# Editing a minibinder against a bacterial uracil-DNA glycosylase-like protein

The target is a bacterial uracil-DNA glycosylase-like domain-containing protein.

Target sequence: MGENTTIQSVSLEFIRTIQDLSQYIAHQNALGNTEFPLSQESHKMMETWGTPSKQAVSFLFQGPKNADLFFVDSEGSFFKGKRGALLGKILNAMHLTPESVFICNASDAASIHTLIKQTAPKMLITLGPRAGHLLLNITSPMEQFQGKLHTYNGISVMPTFHPSALLAQPGLKRKVWEDMQQVMQLSGLFP

Starting binder: SYYYKVKDWLKDPRNYRKARRIFLRALKYLSAEEIADIIAKTMGISKDEGAEVYNAFWDLLVN

The predicted pose of the binder on its target:
Amino acid sequence: MGENTTIQSVSLEFIRTIQDLSQYIAHQNALGNTEFPLSQESHKMMETWGTPSKQAVSFLFQGPKNADLFFVDSEGSFFKGKRGALLGKILNAMHLTPESVFICNASDAASIHTLIKQTAPKMLITLGPRAGHLLLNITSPMEQFQGKLHTYNGISVMPTFHPSALLAQPGLKRKVWEDMQQVMQLSGLFP
Amino acid sequence: SYYYKVKDWLKDPRNYRKARRIFLRALKYLSAEEIADIIAKTMGISKDEGAEVYNAFWDLLVN
């Protein structure tokens, strides 16, 4: 009851703020102010991020650009909901927080490549078969590549099961934890 | 692109402080996907454009 009221209040405040942005943009367009200073590098990056696509899922990310660990998720909910809460618990066991890692969804390989270059993480972690297949350009079943170290452009990659698989099959928790212990050892993060 | 329109809007410190406070609070209760969807619906723009604004907010307000 109180959580729903808070979510409604937060959503309303956010909507009002976005309305202010929308009005600002409309006003600038009416004045003919359509040019903004950009570097060529920024133009290329923005074209990749905002390219219209027929894909069902838009590219999303969050996290600090100096994160040591970069997760590739299948969806844009990241740390929310039951699946996200479980991922958060895994991070806590690694002495990390959601705010200290970089995460994006597996919607667009070019966008992921750009963010990996910007972040230059110590390790990449793919969550589930879709993320692993997209990043590593493989087609094998999850069980054949999970837990085995891979490389993407010189950066170590640990493919592991998605938290949604853990909710369905709690017995996978041990395998995911073993994968994360390897991540901690290889990245210099220790319990 | 919406990234630079957002960046320009945030040059005003009053917009920056308000947007940062409210965005960080939204992140506590809403997923990235939900926030991007609210942006798209509120501005009357596509889902991809809403995601672009969301990603710009993250880059400009949090990083």

Every structure and binding outcome here comes from computation rather than experiment.

## Contacts along the binder's helices

Problem: The starting binder is the first working design. Can I order M43F without expecting to lose binding?

Solution: Yes, predicted binding holds about steady. Met43, in binder helix 3, rests against target Ile18 and Leu21, and phenylalanine extends that contact to Ser22 and Ile25. The ring apparently fits, but binder Arg25 loses its salt bridge to target Glu13 and there is no net gain. Met43 stays.

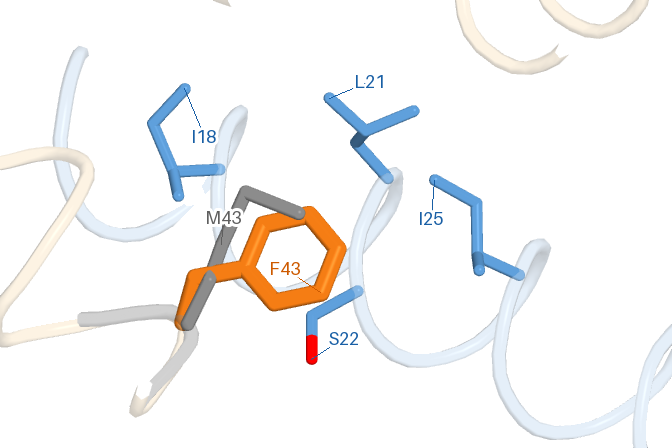
M43F beside target Ile18, Leu21, Ser22 and Ile25, with the old side chain gray, the new one orange and target residues blue. Throughout, dashed lines are the polar contacts of just the one model drawn; the text follows the consensus of the predictions, so the two can differ.

Problem: After W9L, is the binder predicted to bind more or less avidly?

Solution: Much less avidly, it seems. Trp9, in binder helix 1, spans target Asp20, Leu21 and Tyr24. Leucine no longer reaches Asp20, and neighboring binder contacts go too, including Val6 with target Leu21 and the Asp8 hydrogen bond to target Tyr24. The broad indole ring probably seats this helix, and it is retained.

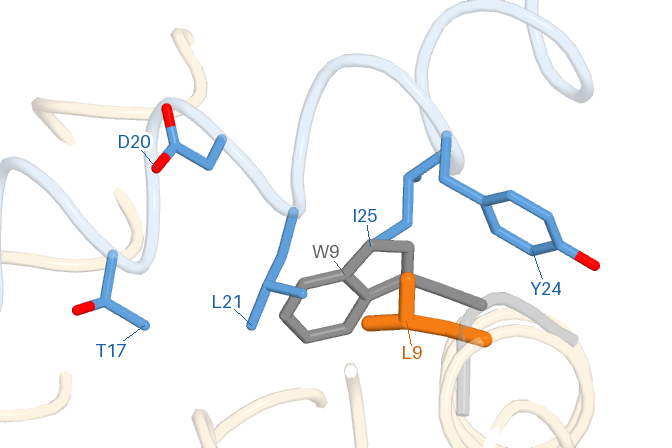
W9L with target Asp20, Leu21 and Tyr24.

Problem: True or false: D48E would boost predicted affinity.

Solution: False; predicted affinity goes down. Asp48, in binder helix 4, hydrogen-bonds to target Ser58, whereas glutamate only grazes it. The charge is the same, so the extra carbon probably misplaces the carboxylate. Asp48 stays.

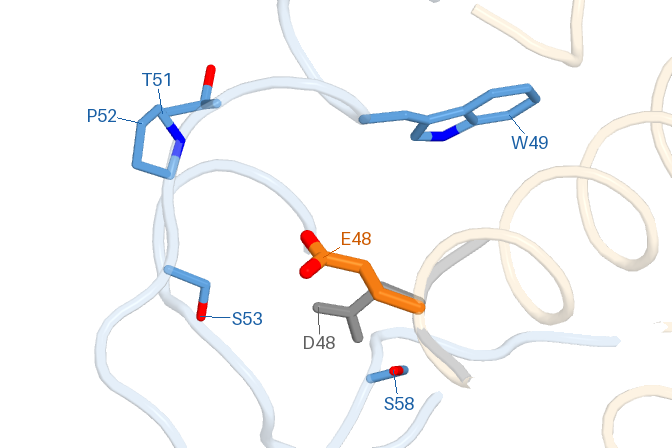
D48E near target Trp49 and Ser58.

Problem: True or false: with A36V, the modelled binder no longer binds as well as the working design.

Solution: True, it is predicted to bind far less well. Ala36, in binder helix 3, just brushes target Leu60, and valine presses against it. Added contact alone does not explain the loss, though a branched side chain may crowd this spot or sit poorly in the helix. Alanine is kept.

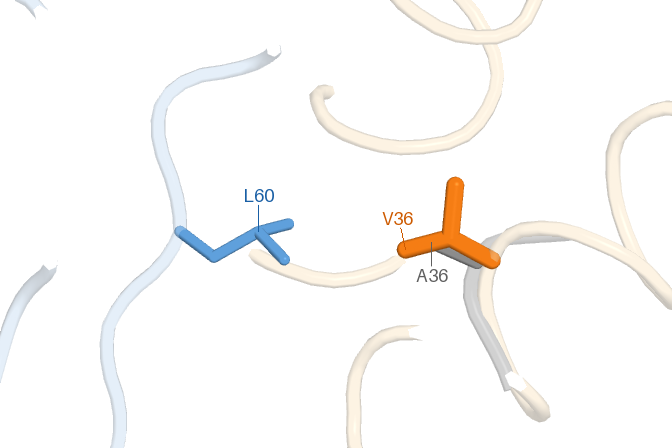
A36V opposite target Leu60.

## Helix 2 and the segment that follows

Problem: Does R25Y bring about stronger predicted binding than the working design's?

Solution: No; predicted binding roughly matches it. Arg25, in binder helix 2, lies against target Val10 and forms a salt bridge with Glu13. Tyrosine keeps only the Val10 contact, suggesting that this charge pair is dispensable. With nothing gained, Arg25 remains.

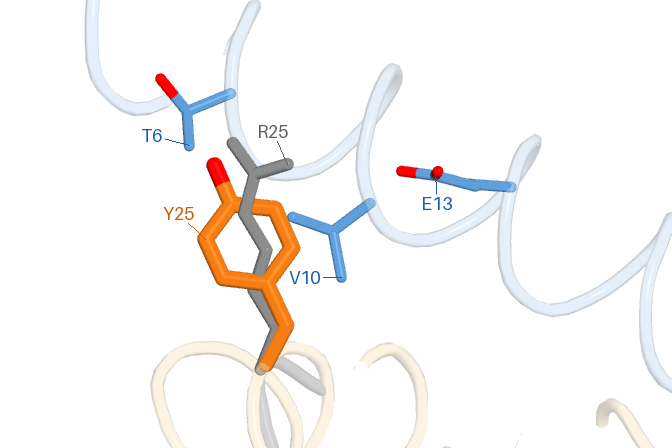
R25Y beside target Val10 and Glu13.

Problem: Does A26S reduce computed binding?

Solution: No, it increases computed binding. Ala26, in binder helix 2, sits against target Phe14, while serine touches Phe14 and Val10 only lightly. No new hydrogen bond to the target appears, and the contacts do not explain the gain. A26S joins the working design.

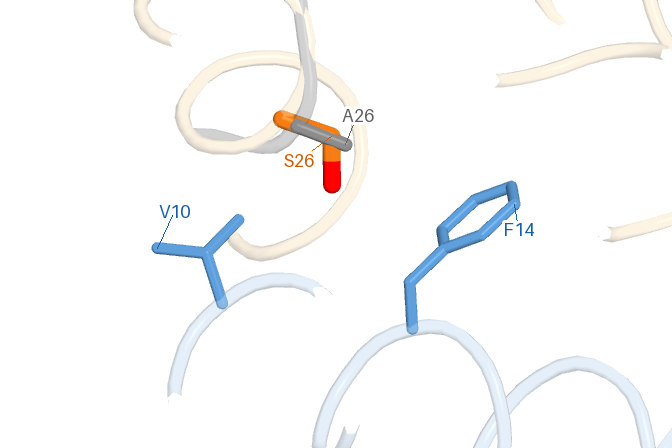
A26S with target Val10 and Phe14.

Problem: With Ser26 in place, can I order A36V without expecting to lose binding?

Solution: No, predicted binding likely drops sharply. Binder Ala36 now already nestles against target Leu60. Valine keeps that contact, but binder Phe57 parts from target Leu21. The same result in both backgrounds suggests little tolerance for branched bulk here, so Ala36 stays.

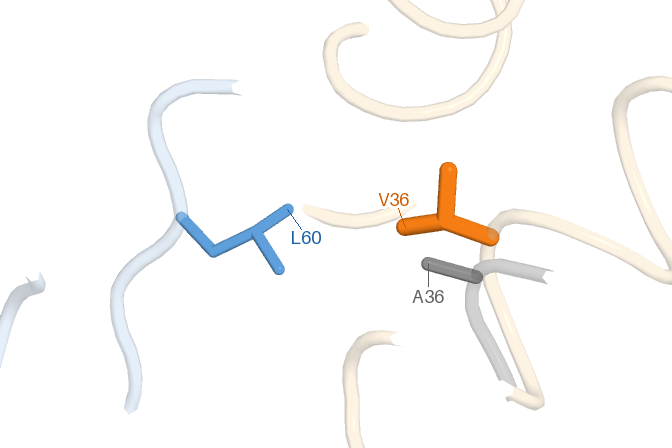
A36V in the Ser26 binder, facing target Leu60.

Problem: After Y29N, is the binder expected to bind more or less avidly?

Solution: Less avidly, the prediction suggests. Tyr29, at the end of binder helix 2, covers target Glu3, Thr6, Ile7 and Val10. Asparagine reaches only Val10. A small polar group is probably a poor substitute for a ring on this partly hydrophobic surface, and Tyr29 is retained.

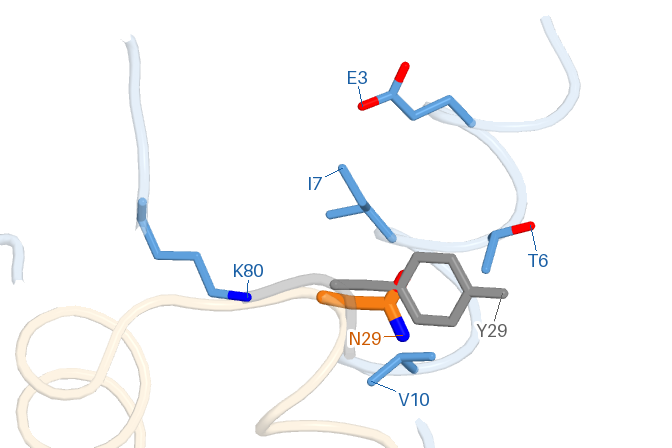
Y29N against target Glu3, Thr6, Ile7 and Val10.

Problem: True or false: L30V would raise predicted affinity.

Solution: False; predicted affinity falls. Leu30, in the binder loop after helix 2, lightly touches target Ile7, Ser11 and Lys80, while valine brushes only Lys80. Nearby, binder Ala32 loses contact with target Leu60, and binder Glu33 no longer rests against target Gly76. Leucine may help position the loop, and it stays.

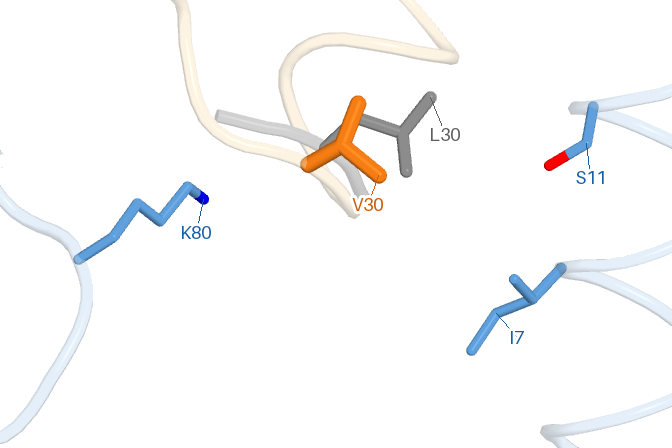
L30V among target Ile7, Ser11 and Lys80.

## Helix 1 at position 9

Problem: True or false: with W9I, the modelled binder no longer binds as well as the working design.

Solution: True, its predicted binding is far weaker. Isoleucine keeps Trp9's contacts with target Leu21 and Tyr24 and adds Ile25, but misses Asp20. As with leucine, the hydrogen bond from binder Asp8 to target Tyr24 disappears. Hydrophobicity alone seems insufficient, so Trp9 stays.

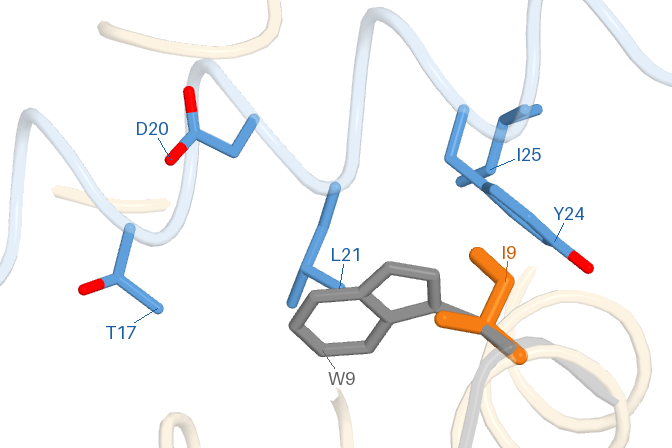
W9I with target Asp20, Leu21, Tyr24 and Ile25.

Problem: Does W9V bring about stronger predicted binding than the working design's?

Solution: No, predicted binding weakens greatly. Valine touches target Leu21 and Ile25 but gives up Asp20 and Tyr24, and the binder shifts on the target. Every smaller replacement tried loses Asp20 and separates binder Val6 from target Leu21, which points to tryptophan's breadth as the useful property. Trp9 is kept.

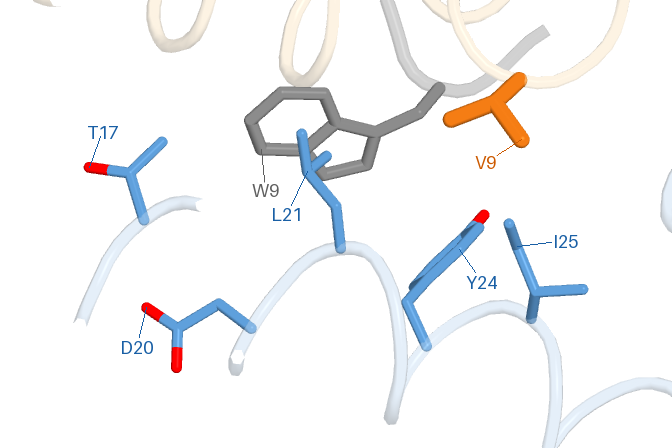
W9V near target Asp20, Leu21, Tyr24 and Ile25.

## The turn into helix 3 and the binder's tail

Problem: Does A32Y reduce computed binding?

Solution: Yes, it reduces computed binding greatly. Ala32, at the start of binder helix 3, tucks against target Leu60 and Phe78. Tyrosine keeps only Phe78, the binder moves, and the backbone hydrogen bond from binder Leu27 to target Lys80 breaks. The ring is probably too large, so Ala32 remains.

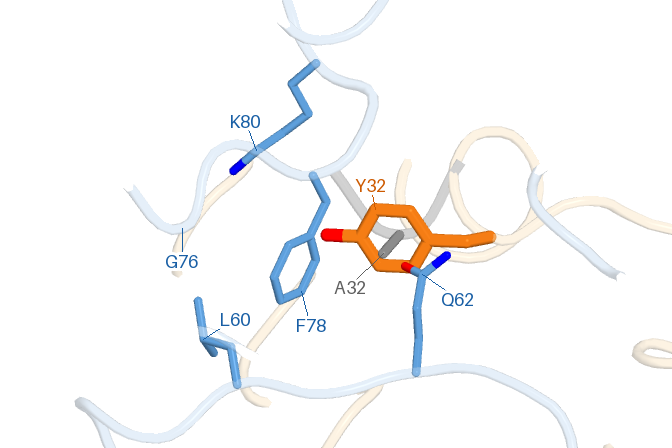
A32Y beside target Leu60, Phe78 and Lys80.

Problem: Can I order A32R without expecting to lose binding?

Solution: No, binding is expected to fall steeply. Arginine keeps target Leu60 and Phe78 and adds a hydrogen bond to the Gly76 backbone. However, binder Tyr54 loses its hydrogen bond to the backbone of target Phe61. As with tyrosine, bulk at position 32 seems to disturb other contacts, and alanine stays.

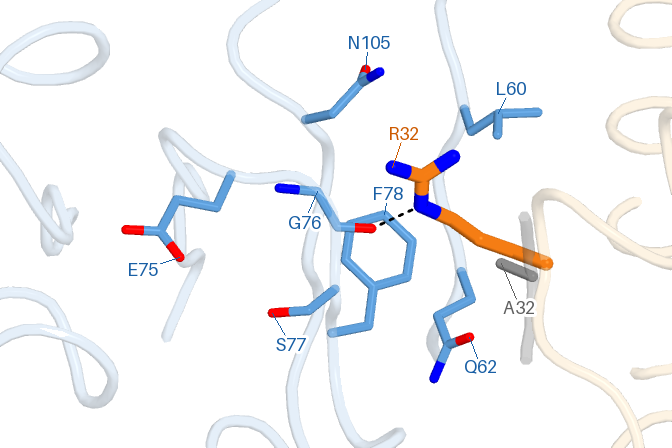
A32R with target Leu60, Gly76 and Phe78.

Problem: After S31N, is the binder predicted to bind more or less avidly?

Solution: Far less avidly, it appears. Ser31, in the binder loop just before helix 3, meets target Ser77 and Lys80, whereas asparagine meets only Lys80. Serine often caps a helix and may suit this close approach better, although the lost contact hardly explains so large a drop. Ser31 is retained.

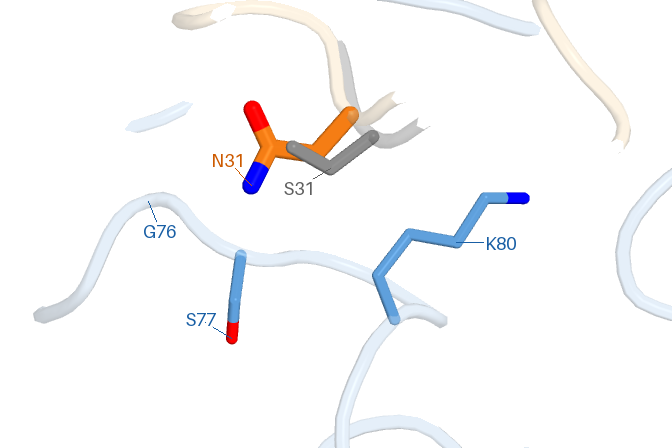
S31N near target Ser77 and Lys80.

Problem: True or false: N63E would boost predicted affinity.

Solution: False; predicted affinity goes far down. Asn63, the binder's last residue, lightly touches target Gly63, Pro64 and Lys65. Glutamate makes no lasting contact, despite the nearby lysine's positive charge. Losing such light contacts leaves the size of the effect unexplained. Asn63 stays.

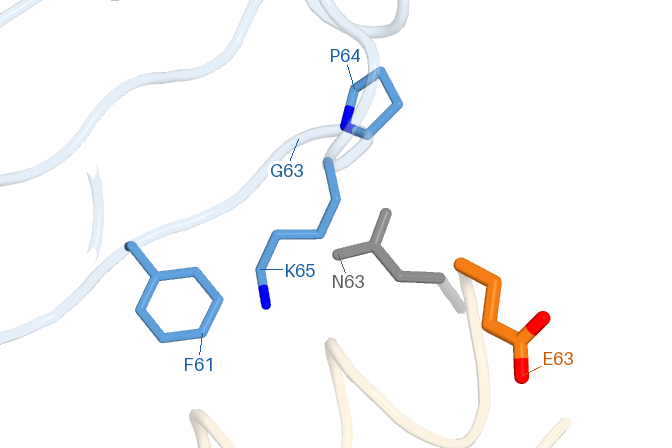
N63E beside target Gly63, Pro64 and Lys65.

Problem: True or false: with E33A, the modelled binder no longer binds as well as the working design.

Solution: False; it is predicted to bind better. Near the start of binder helix 3, glutamate and alanine both rest against target Gly76 and form a backbone-to-backbone hydrogen bond with it. The contacts therefore do not explain the gain, but alanine may help by removing a flexible, charged group from a close approach. E33A joins A26S in the working design.

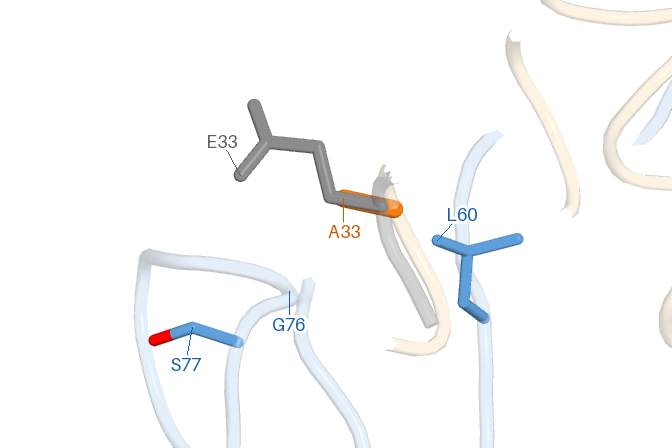
E33A with target Leu60, Gly76 and Ser77.

Problem: Does L30Q bring about stronger predicted binding than the working design's?

Solution: No, predicted binding weakens sharply. Glutamine trades Leu30's light contacts for a hydrogen bond to target Ser11. Meanwhile, binder Phe23 leaves target Phe14, binder Ser31 leaves target Ser77, and binder Ala33 loses its backbone bond to target Gly76. As with valine, replacing leucine seems to unsettle the turn, so Leu30 stays.

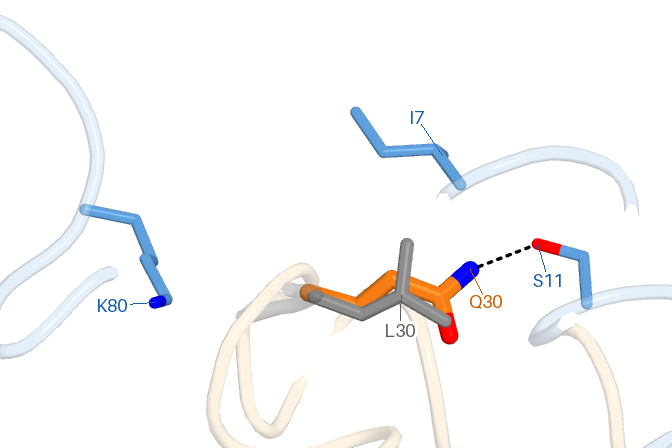
L30Q among target Ile7, Ser11 and Lys80.

## What this target wants from a binder

The best design overall is A26S/E33A, which has a confidently modelled interface and better predicted binding than the starting binder.

Final binder: SYYYKVKDWLKDPRNYRKARRIFLRSLKYLSAAEIADIIAKTMGISKDEGAEVYNAFWDLLVN

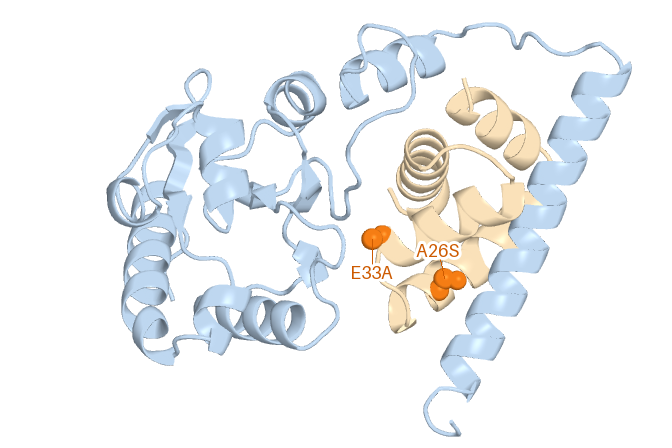
The final complex, with the target pale blue, the binder pale orange and the side chains changed by A26S/E33A as orange spheres.

The modelled interface rests on a hydrophobic stripe of target Phe14, Ile18 and Leu21, covered by binder Phe23, Ile35, Ile39, Met43 and Phe57, among others. Binder Tyr54, Asn55 and Trp58 hydrogen-bond to the target backbone between Phe59 and Gly63. Of these binder positions, only 43 is varied, and it accepts phenylalanine.

The predictions favor broad aromatics at binder positions 9 and 29: tryptophan across target Asp20, Leu21 and Tyr24, and tyrosine over target Thr6, Ile7 and Val10. Where the binder approaches target Leu60 and Gly76 to Lys80, they favor small residues, namely Ser31, Ala32, Ala33 and Ala36, with Leu30 leading into the turn. They also prefer binder Ser26, Asp48 and Asn63 to the alternatives tried, while position 25 can do without its salt bridge.

The predictions argue against shrinking binder Trp9 or Tyr29 and against enlarging positions 31, 32 or 36. They also caution against judging an edit by one new hydrogen bond, since A32R and L30Q each gain one while costing contacts elsewhere.